# Reshaping a helical minibinder against a Streptomyces VOC family protein

The binder covered a surface of its target, a VOC family protein from Streptomyces, where a helix near the C-terminus lay beside strands and a short loop. The patch mixed aromatic rings and small alanines with charged side chains.

Target sequence: MVAGMPAIPAFPDGQLQQLGYVVENLDDAVQKFKETLGVPSFYIWRDLAAGMTEKTYRGDEADFQFSCAFGYSGDIMVELIQHDSGESIFKDWLNERGPGLHHVCFLMPDGGHFTDAVQAMADRGHPVAMSGRAGDARFSYADTVDLFGVYTELAYGPPEFLAAFDKIKSGDS

Starting binder, 66 residues: NRRELLDTFIQLVVMLMGLKSILNELEKKEENGDATEEDKELKKEVKEAIEEVKEQLEEVSKELDQ

Predicted starting complex, target first:
């Protein structure tokens, strides 16, 4: 046990929940994941960011738009992200590095743990690069690219939001 | 018709998230002492709508789980 350094309180059920990929074309990427890796199905959620509020990009108010596809490999979600408009770290990634693995996501157990984790990451040199809110659900991307090669997403969602993904996981695979 | 049920479930979740955003703003107004009588009536309507949407989510969820 490492004495004297408090754990980031971010992960009591905060198992790795998602691998997030930035892609050029959502429909093409869905097909490639199904054919190449055998991900059985995806749910496509276009214009997912349209209803989001409190959007930020690198500390500034933002109005990014994007579409997603969600599939599962076992218990791990595979999220494919197509940037649609505005400023976003997904657009930056695609322009600078091309399509590929962009982030890993850890689901926080509640809003307090989410807020604490965001602040703890920032205090340790990993500031928020992008964030937003969808009703009671929240997400924040901590900039861990220099350290881990990808962003670290922290997310929180109420039960009905999480239930949507359980239904997607139970799709026609 | 699982795909249609899933689409319906997702649409209801989106609606619920929107209603909760409105409720949050109305609750901020009350906390700050800025709520009008119209705001208080809207809050009651939004809470009723939230309960209605939750009931519909439960019904669609049961069909999806069959």
């Amino acid at each position: 046990m490492v004495a004297g350094m408090p754990a980031i309180p971010a992960f009591p059920d905060g198992q790795l929940q998602q691998l997030g990929y930035v892609v050029e074309n959502l429909d093409d990427a869905v097909q490639k994941f199904k054919e190449t890796l055998g991900v059985p199905s995806f749910y496509i959620w276009r214009d997912l960011a349209a209803g989001m509020t409190e959007k930020t990009y690198r500390g500034d108010e933002a109005d990014f738009q994007f579409s997603c596809a969600f599939g599962y490999s076992g218990d791990i979600m595979v999220e494919l992200i197509q940037h649609d408009s505005g400023e976003s770290i997904f657009k930056d990634w695609l322009n600078e590095r091309g399509p590929g693995l962009h982030h890993v996501c850890f689901l926080m157990p509640d809003g307090g743990h989410f807020t604490d984790a965001v602040q703890a990451m920032a205090d340790r040199g990993h500031p928020v690069a992008m964030s937003g809110r969808a009703g009671d659900a929240r997400f924040s991307y901590a900039d861990t690219v220099d350290l881990f090669g990808v962003y670290t997403e922290l997310a929180y969602g109420p039960p009905e939001f999480l239930a949507a993904f359980d239904k997607i996981k139970s799709g026609d695979s | 018709n699982r795909r249609e049920l899933l689409d319906t479930f997702i649409q209801l979740v989106v609606m619920l998230m929107g209603l909760k955003s409105i409720l949050n703003e109305l609750e901020k107004k009350e906390e700050n002492g800025d709520a009008t009588e119209e705001d208080k009536e809207l809050k009651k309507e939004v809470k009723e709508a939230i309960e209605e949407v939750k009931e519909q989510l439960e019904e669609v969820s049961k069909e999806l789980d069959q």

The binder's first helix laid L6, F9, I10, V13, V14 and M17 across a patch that included target Y43, W45, A134, F161 and A164. Binder D7 hydrogen-bonded to target Y43, and binder K20 paired with target D136 and E160. From the second helix, S61, L64 and D65 met target K167.

All structures and outcomes here were computed by a predictive model, and none was measured in an experiment. Each variant was built on, and compared with, the best design so far, called the reference.

## 1. S61W

By the model, S61W made the design far less likely to bind. The serine had hydrogen-bonded to target K167. Tryptophan may have been too bulky there, but the binder could not be placed reliably, leaving the cause uncertain.

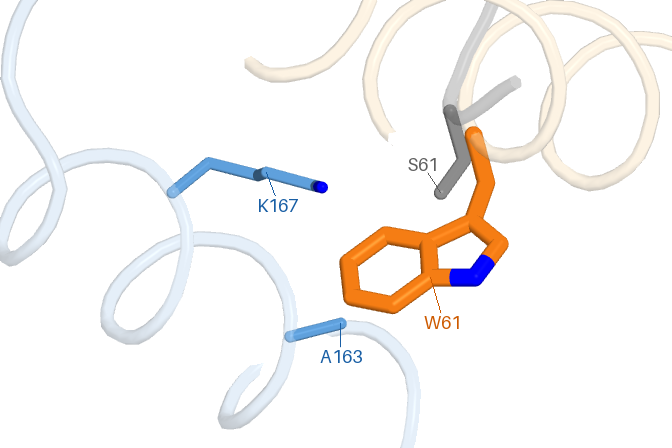
S61W beside target A163 and K167, with the old side chain gray, the new one orange and target residues blue. Only one of the repeated predictions is pictured each time, with dashes for its possible hydrogen bonds; the text follows the consensus of the predictions, so the two can differ.

## 2. R2Y

R2Y raised the predicted likelihood of binding and entered the reference. Arginine had only grazed target K167, S170 and G171. Tyrosine hydrogen-bonded to the K167 backbone and rested against the other two, suggesting that its rigid ring suited the end of the target helix.

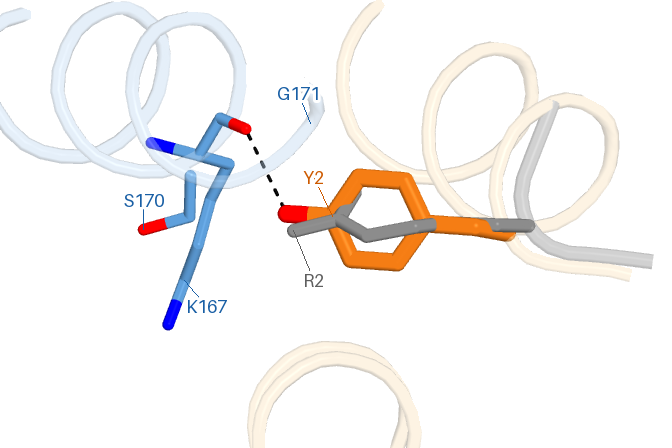
R2Y with target K167, S170 and G171.

## 3. D7I

With D7I, modelled binding became far less likely. Isoleucine could not replace the aspartate's hydrogen bond to target Y43 and found no lasting partner. Binder L6 also lost Y43, while binder I10 shifted from target A164 to I168. The polar bond probably helped position the helix.

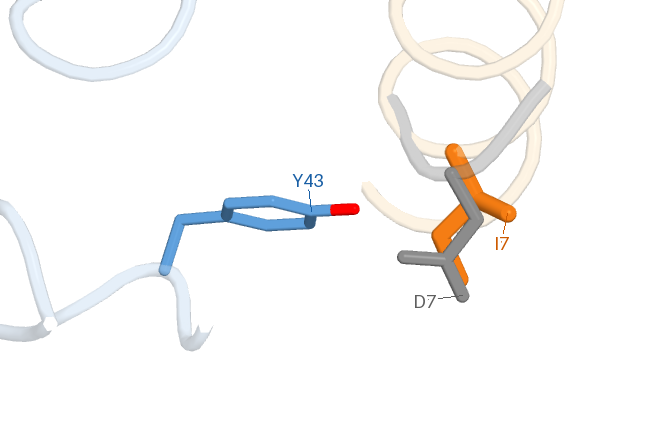
D7I with target Y43.

## 4. Y2R+M15Q+S21E+N24R

The model judged Y2R+M15Q+S21E+N24R less likely to bind. Binder R2 hydrogen-bonded to target S170 and the K167 backbone, binder E21 bonded to target T53, and binder Q15 stayed off the interface. Binder R24 formed a salt bridge with target E54 but approached the positive target R133. Repulsion or the missing tyrosine ring may have outweighed the new bonds.

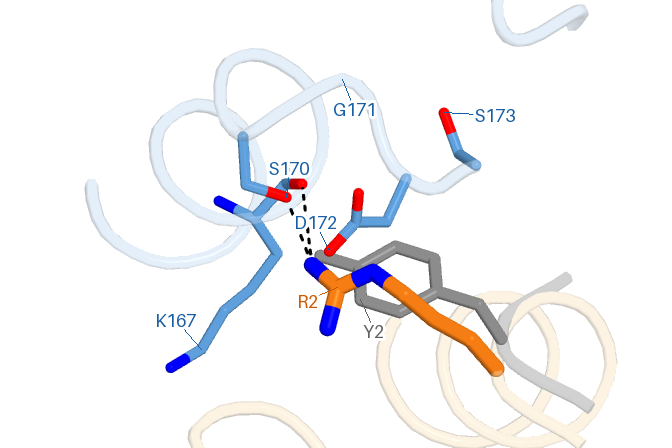
Y2R with target K167, S170, G171 and D172.

## 5. I50M+L64M

I50M+L64M was more likely to bind, by the model, and both substitutions were carried forward. Position 50 had no stable target contact before or after, and M64 lay against target K167 as leucine had. Binder I10 moved from target A164 to I168. These contacts did not explain the gain.

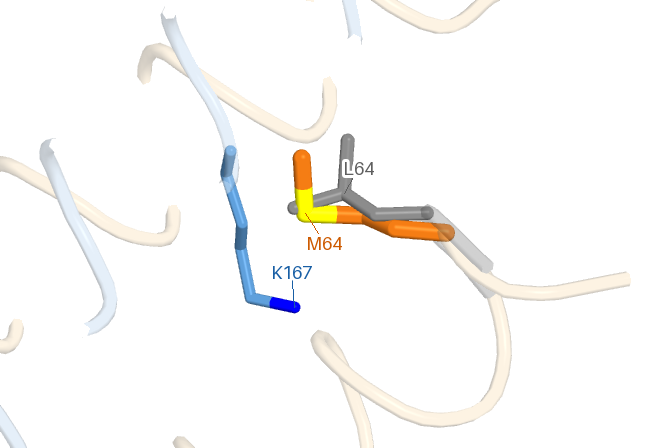
L64M with target K167.

## 6. R3D+F9M+I10Y+N24Y

The predicted chance of binding fell sharply with R3D+F9M+I10Y+N24Y. The binder sat differently: position 3 moved from target Y43 to G51, position 9 left the target helix for W45, and Y24 reached target P12 and Q15. Position 10 exchanged target Y43, W45 and I168 for L48, M52, A134 and A137. Reshaping the hydrophobic face may have spoiled the original fit, though no single substitution could be blamed.

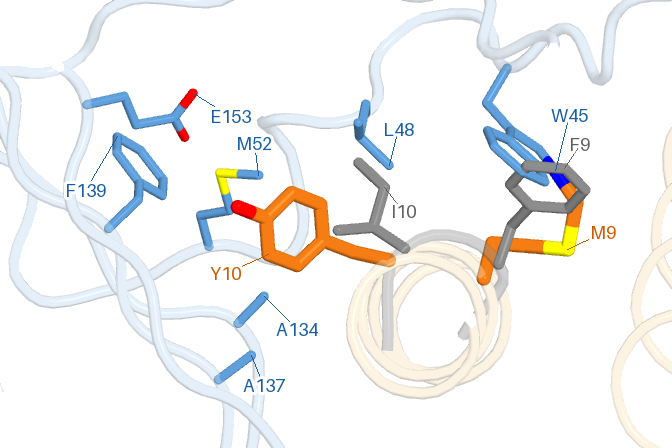
I10Y and F9M, with the old binder laid onto the new pose, near target W45, L48, M52, A134 and A137.

## 7. R3D+M17I+S21N+M50I

R3D+M17I+S21N+M50I made binding more likely in the model and became the reference. Binder I17 kept methionine's contacts with target A134 and F161. Binder N21 hydrogen-bonded to the backbones of target G51 and G135, where serine had reached only G135. Position 3 let go of target Y43, and position 50 returned to isoleucine, still away from the target.

Elsewhere, binder N24 bonded to the target G135 backbone, binder K54 paired with target E160, and binder I10 returned from target I168 to A164. Asparagine's bridging amide plausibly helped, but the four substitutions shared the credit.

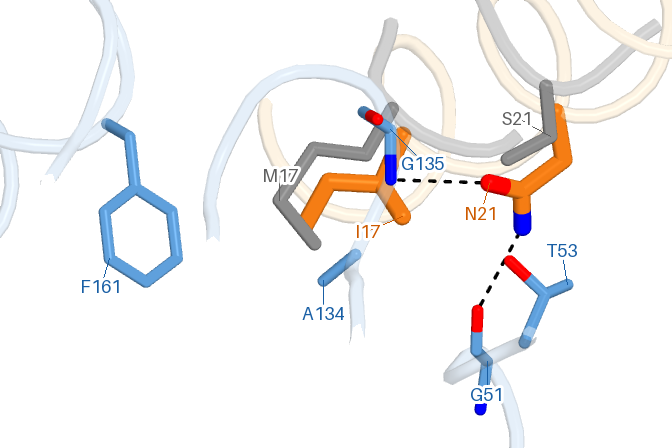
M17I and S21N with target G51, A134, G135 and F161.

## 8. K20T+L57Y

K20T+L57Y left the predicted likelihood of binding about the same and was not kept. Threonine still touched target G135 but lacked lysine's salt bridge to target D136. Binder Y57 added a hydrogen bond to the target E160 backbone, and binder N24 gained one to target D136, perhaps offsetting the loss.

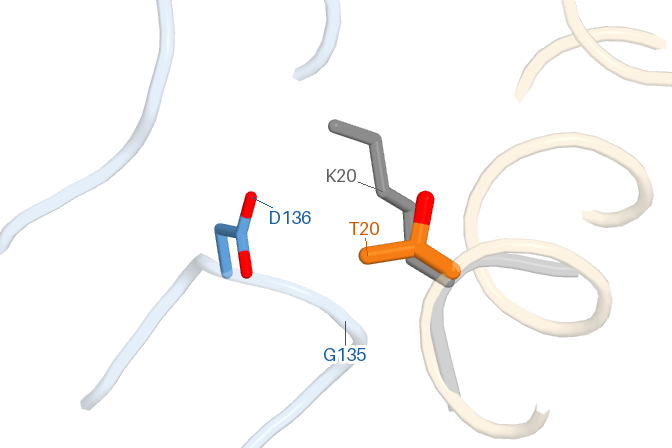
K20T with target G135 and D136.

## 9. Y2H+N24Q+L57V+M64Q

Y2H+N24Q+L57V+M64Q was far less likely to bind, according to the model. The replaced residues had touched target G135, E160, K167, S170 and G171. No trustworthy arrangement of the complex emerged, so the loss could not be traced to any one contact.

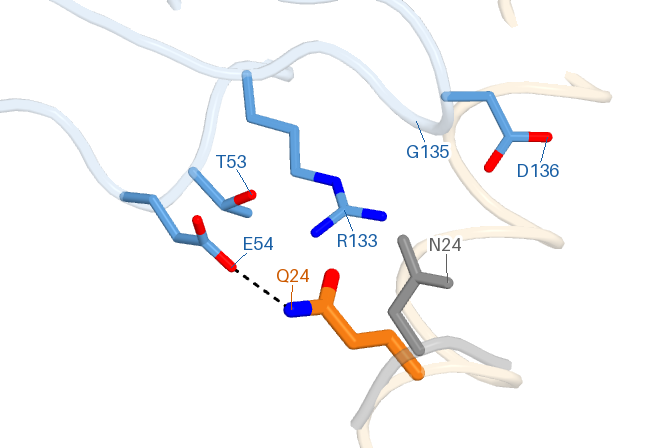
N24Q with target E54, R133, G135 and D136.

## 10. N21T+S61Y

N21T+S61Y lowered the modelled chance of binding. Threonine lost both backbone bonds of binder N21, and binder N24 lost its bond to target G135. Y61 spread over target M5, P6, A163 and K167 and hydrogen-bonded to D166 instead of K167, while binder F9 lost touch with that lysine. The ring's wider reach apparently did not repay these losses.

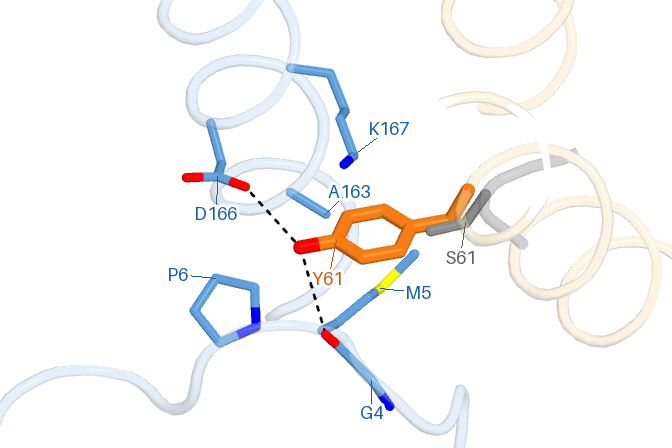
S61Y with target M5, P6, A163, D166 and K167.

## 11. Y2Q+V14M

The model rated Y2Q+V14M less likely to bind. Glutamine kept none of the tyrosine's contacts, whereas M14 still lay on target W45 and binder V13 gained target F161. The lost grip at position 2 seemed the likelier cause, though it was not isolated.

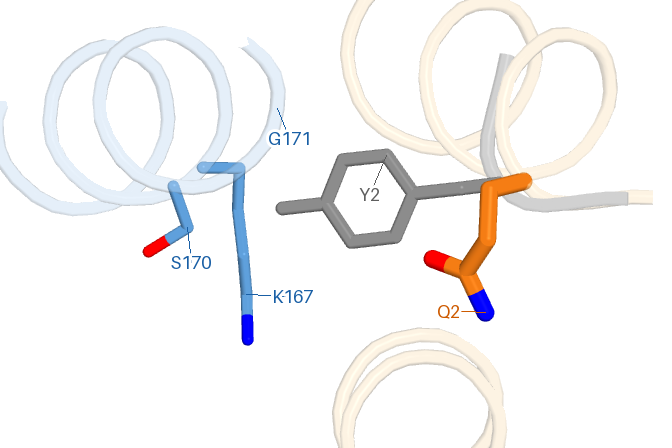
Y2Q with target K167, S170 and G171.

## 12. D34E

With D34E, binding was predicted to be about as likely as before, and the reference stood. Neither acidic side chain engaged the target from this binder loop.

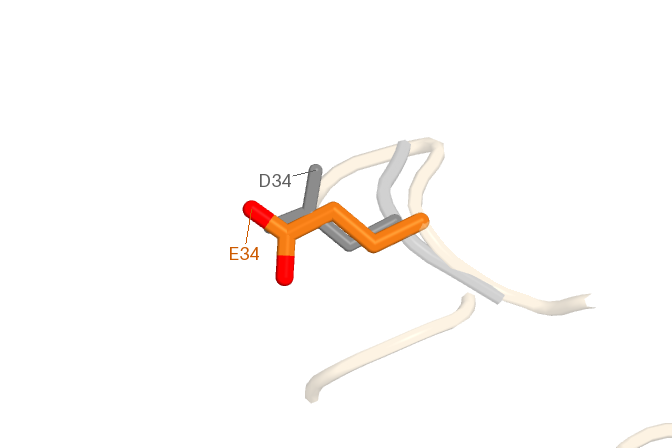
D34E, with no target residue close enough to draw.

## 13. L57M

L57M made little difference to the computed likelihood of binding and was not adopted. Leucine had rested on target E160, which methionine only brushed, and binder D65 lost its salt bridge to target K167. Neither contact appeared essential.

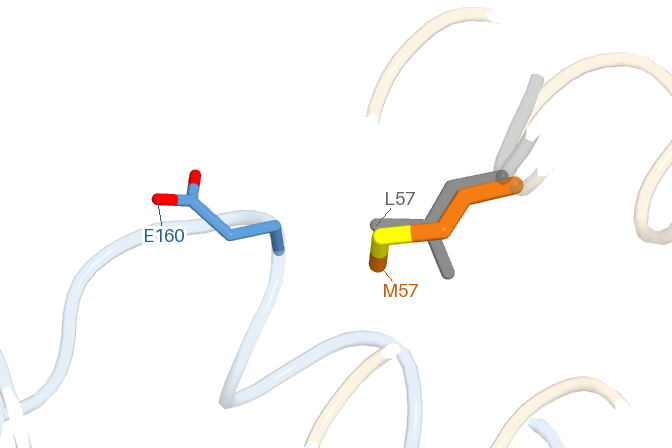
L57M with target E160.

## 14. Y2E+L6Y+L16F+K28L

Under Y2E+L6Y+L16F+K28L, modelled binding became much less likely. Binder E2 disengaged, Y6 kept target K167 and I168 but lost Y43, and L28 gave up a salt bridge to target E54. Binder F16 remained on target E160.

Binder D7, I10 and K54 also lost their links to target Y43, W45 and E160, respectively. New packing by binder V13, I17 and N21 apparently could not offset such widespread disruption.

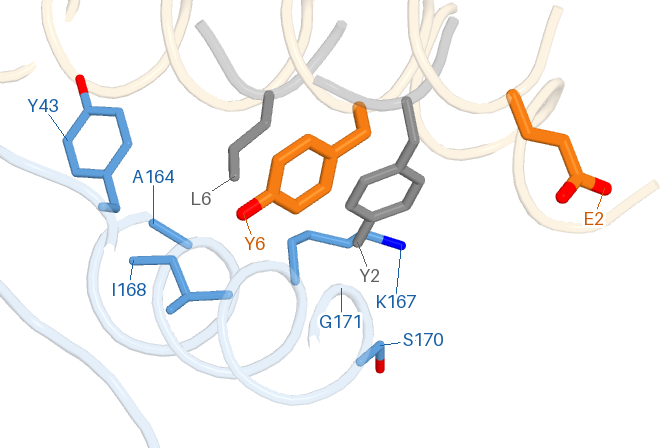
L6Y and Y2E with target Y43, K167, I168, S170 and G171.

## 15. Y2T+K20S

Y2T+K20S was predicted less likely to bind. Threonine lost the hold on the end of the target helix, and serine touched target G135 without reaching D136. Binder K54 lost target E160, although binder V13 gained target F161. Since a short residue at position 20 was tolerated in variant 8, albeit alongside L57Y, losing the tyrosine may have mattered more.

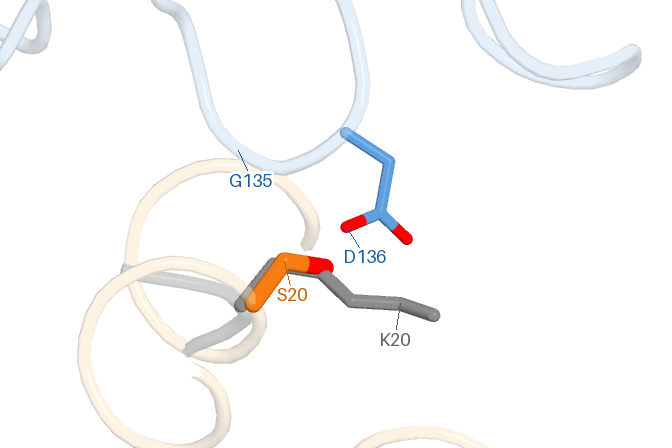
K20S with target G135 and D136.

## 16. N21D

N21D reduced the likelihood of binding in the model. Aspartate kept the backbone bond to target G135 but lost that to G51. Binder N24 also lost its G135 bond, while binder V13 gained target F161. Asparagine can donate hydrogen bonds and charged aspartate cannot, which probably explained the difference between two similar shapes.

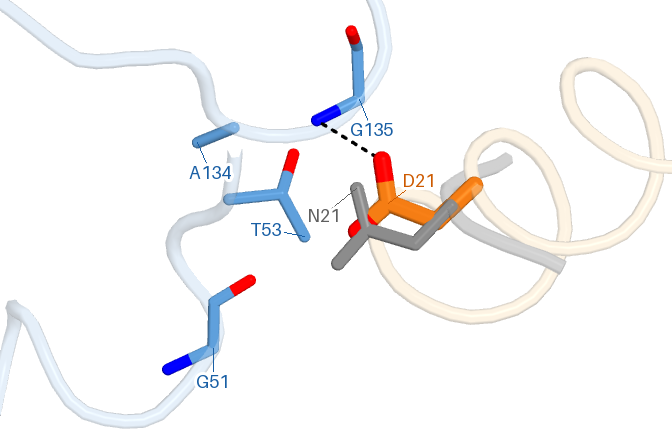
N21D with target G51, T53, A134 and G135.

## 17. I17Y

The model found I17Y far less likely to bind. Tyrosine kept target A134 and F161 and added G135, but binder N24 lost its bond to G135, and binder K54 and L57 both left target E160. Where methionine and isoleucine had fitted, the larger ring may have wedged the binder away.

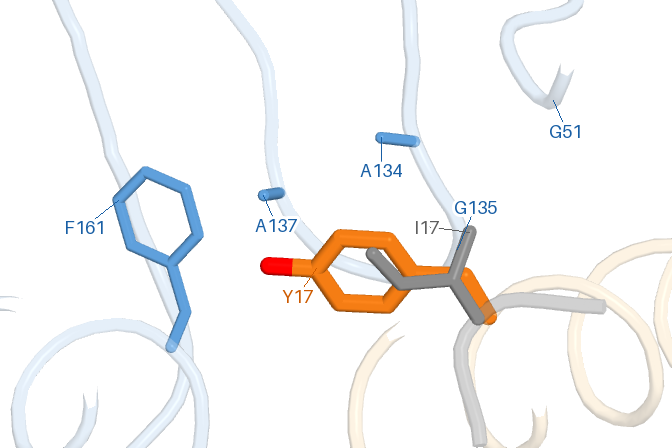
I17Y with target A134, G135 and F161.

## 18. E41A

E41A left the predicted chance of binding essentially unchanged and was not retained. Neither glutamate nor alanine made lasting target contact from this site on the second helix.

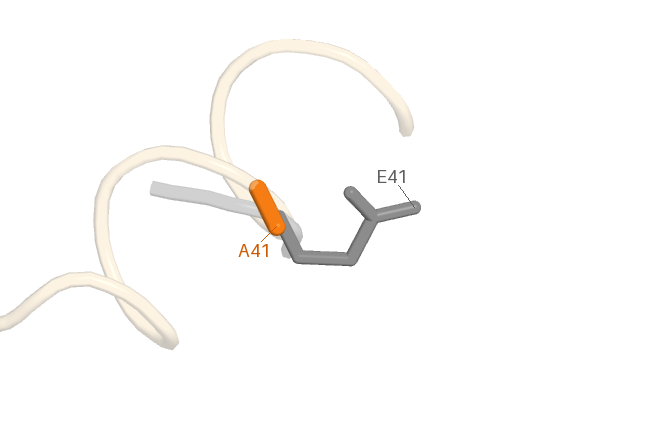
E41A, with no target residue near enough to draw.

## What this target wants from a binder

The best design was variant 7, which differed from the start by R2Y+R3D+M17I+S21N+L64M. By the model, it was far more likely to bind than the starting binder, and its interface was confidently predicted.

Final binder: NYDELLDTFIQLVVMLIGLKNILNELEKKEENGDATEEDKELKKEVKEAIEEVKEQLEEVSKEMDQ

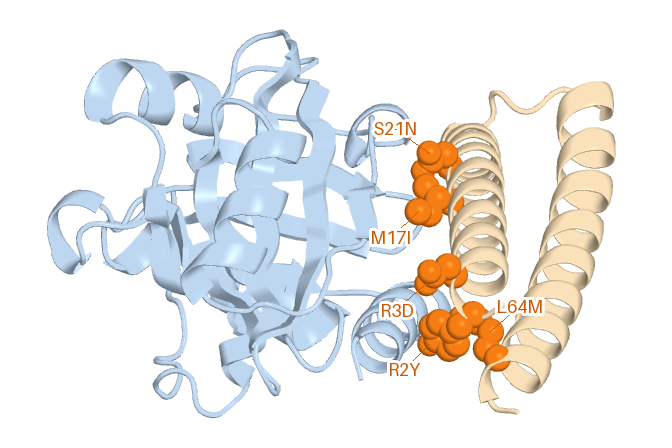
The final complex, with the target pale blue, the binder pale orange and side chains that differ from the start as orange spheres.

The predictions favored a hydrophobic stripe of binder L6, F9, I10, V14 and I17 over target Y43, W45, A134, F161 and the adjoining helix, with a moderately sized side chain at 17. Around it they favored specific hydrogen bonds, each supported by a single substitution: tyrosine at 2 for the target K167 backbone, aspartate at 7 for target Y43, and asparagine at 21 for the target G51 and G135 backbones.

Binder K20, K28 and K54 faced target D136, E54 and E160, while a small S61, with M64 and D65, surrounded target K167. The salt bridges from binder K20 and D65 were each lost in a variant without clear predicted cost.

The predictions disfavored large aromatic rings at binder positions 17 and 61, a hydrophobic replacement at 7, aspartate at 21, and every combination that removed Y2. Added contacts did not by themselves make modelled binding more likely, especially when existing ones were lost in exchange.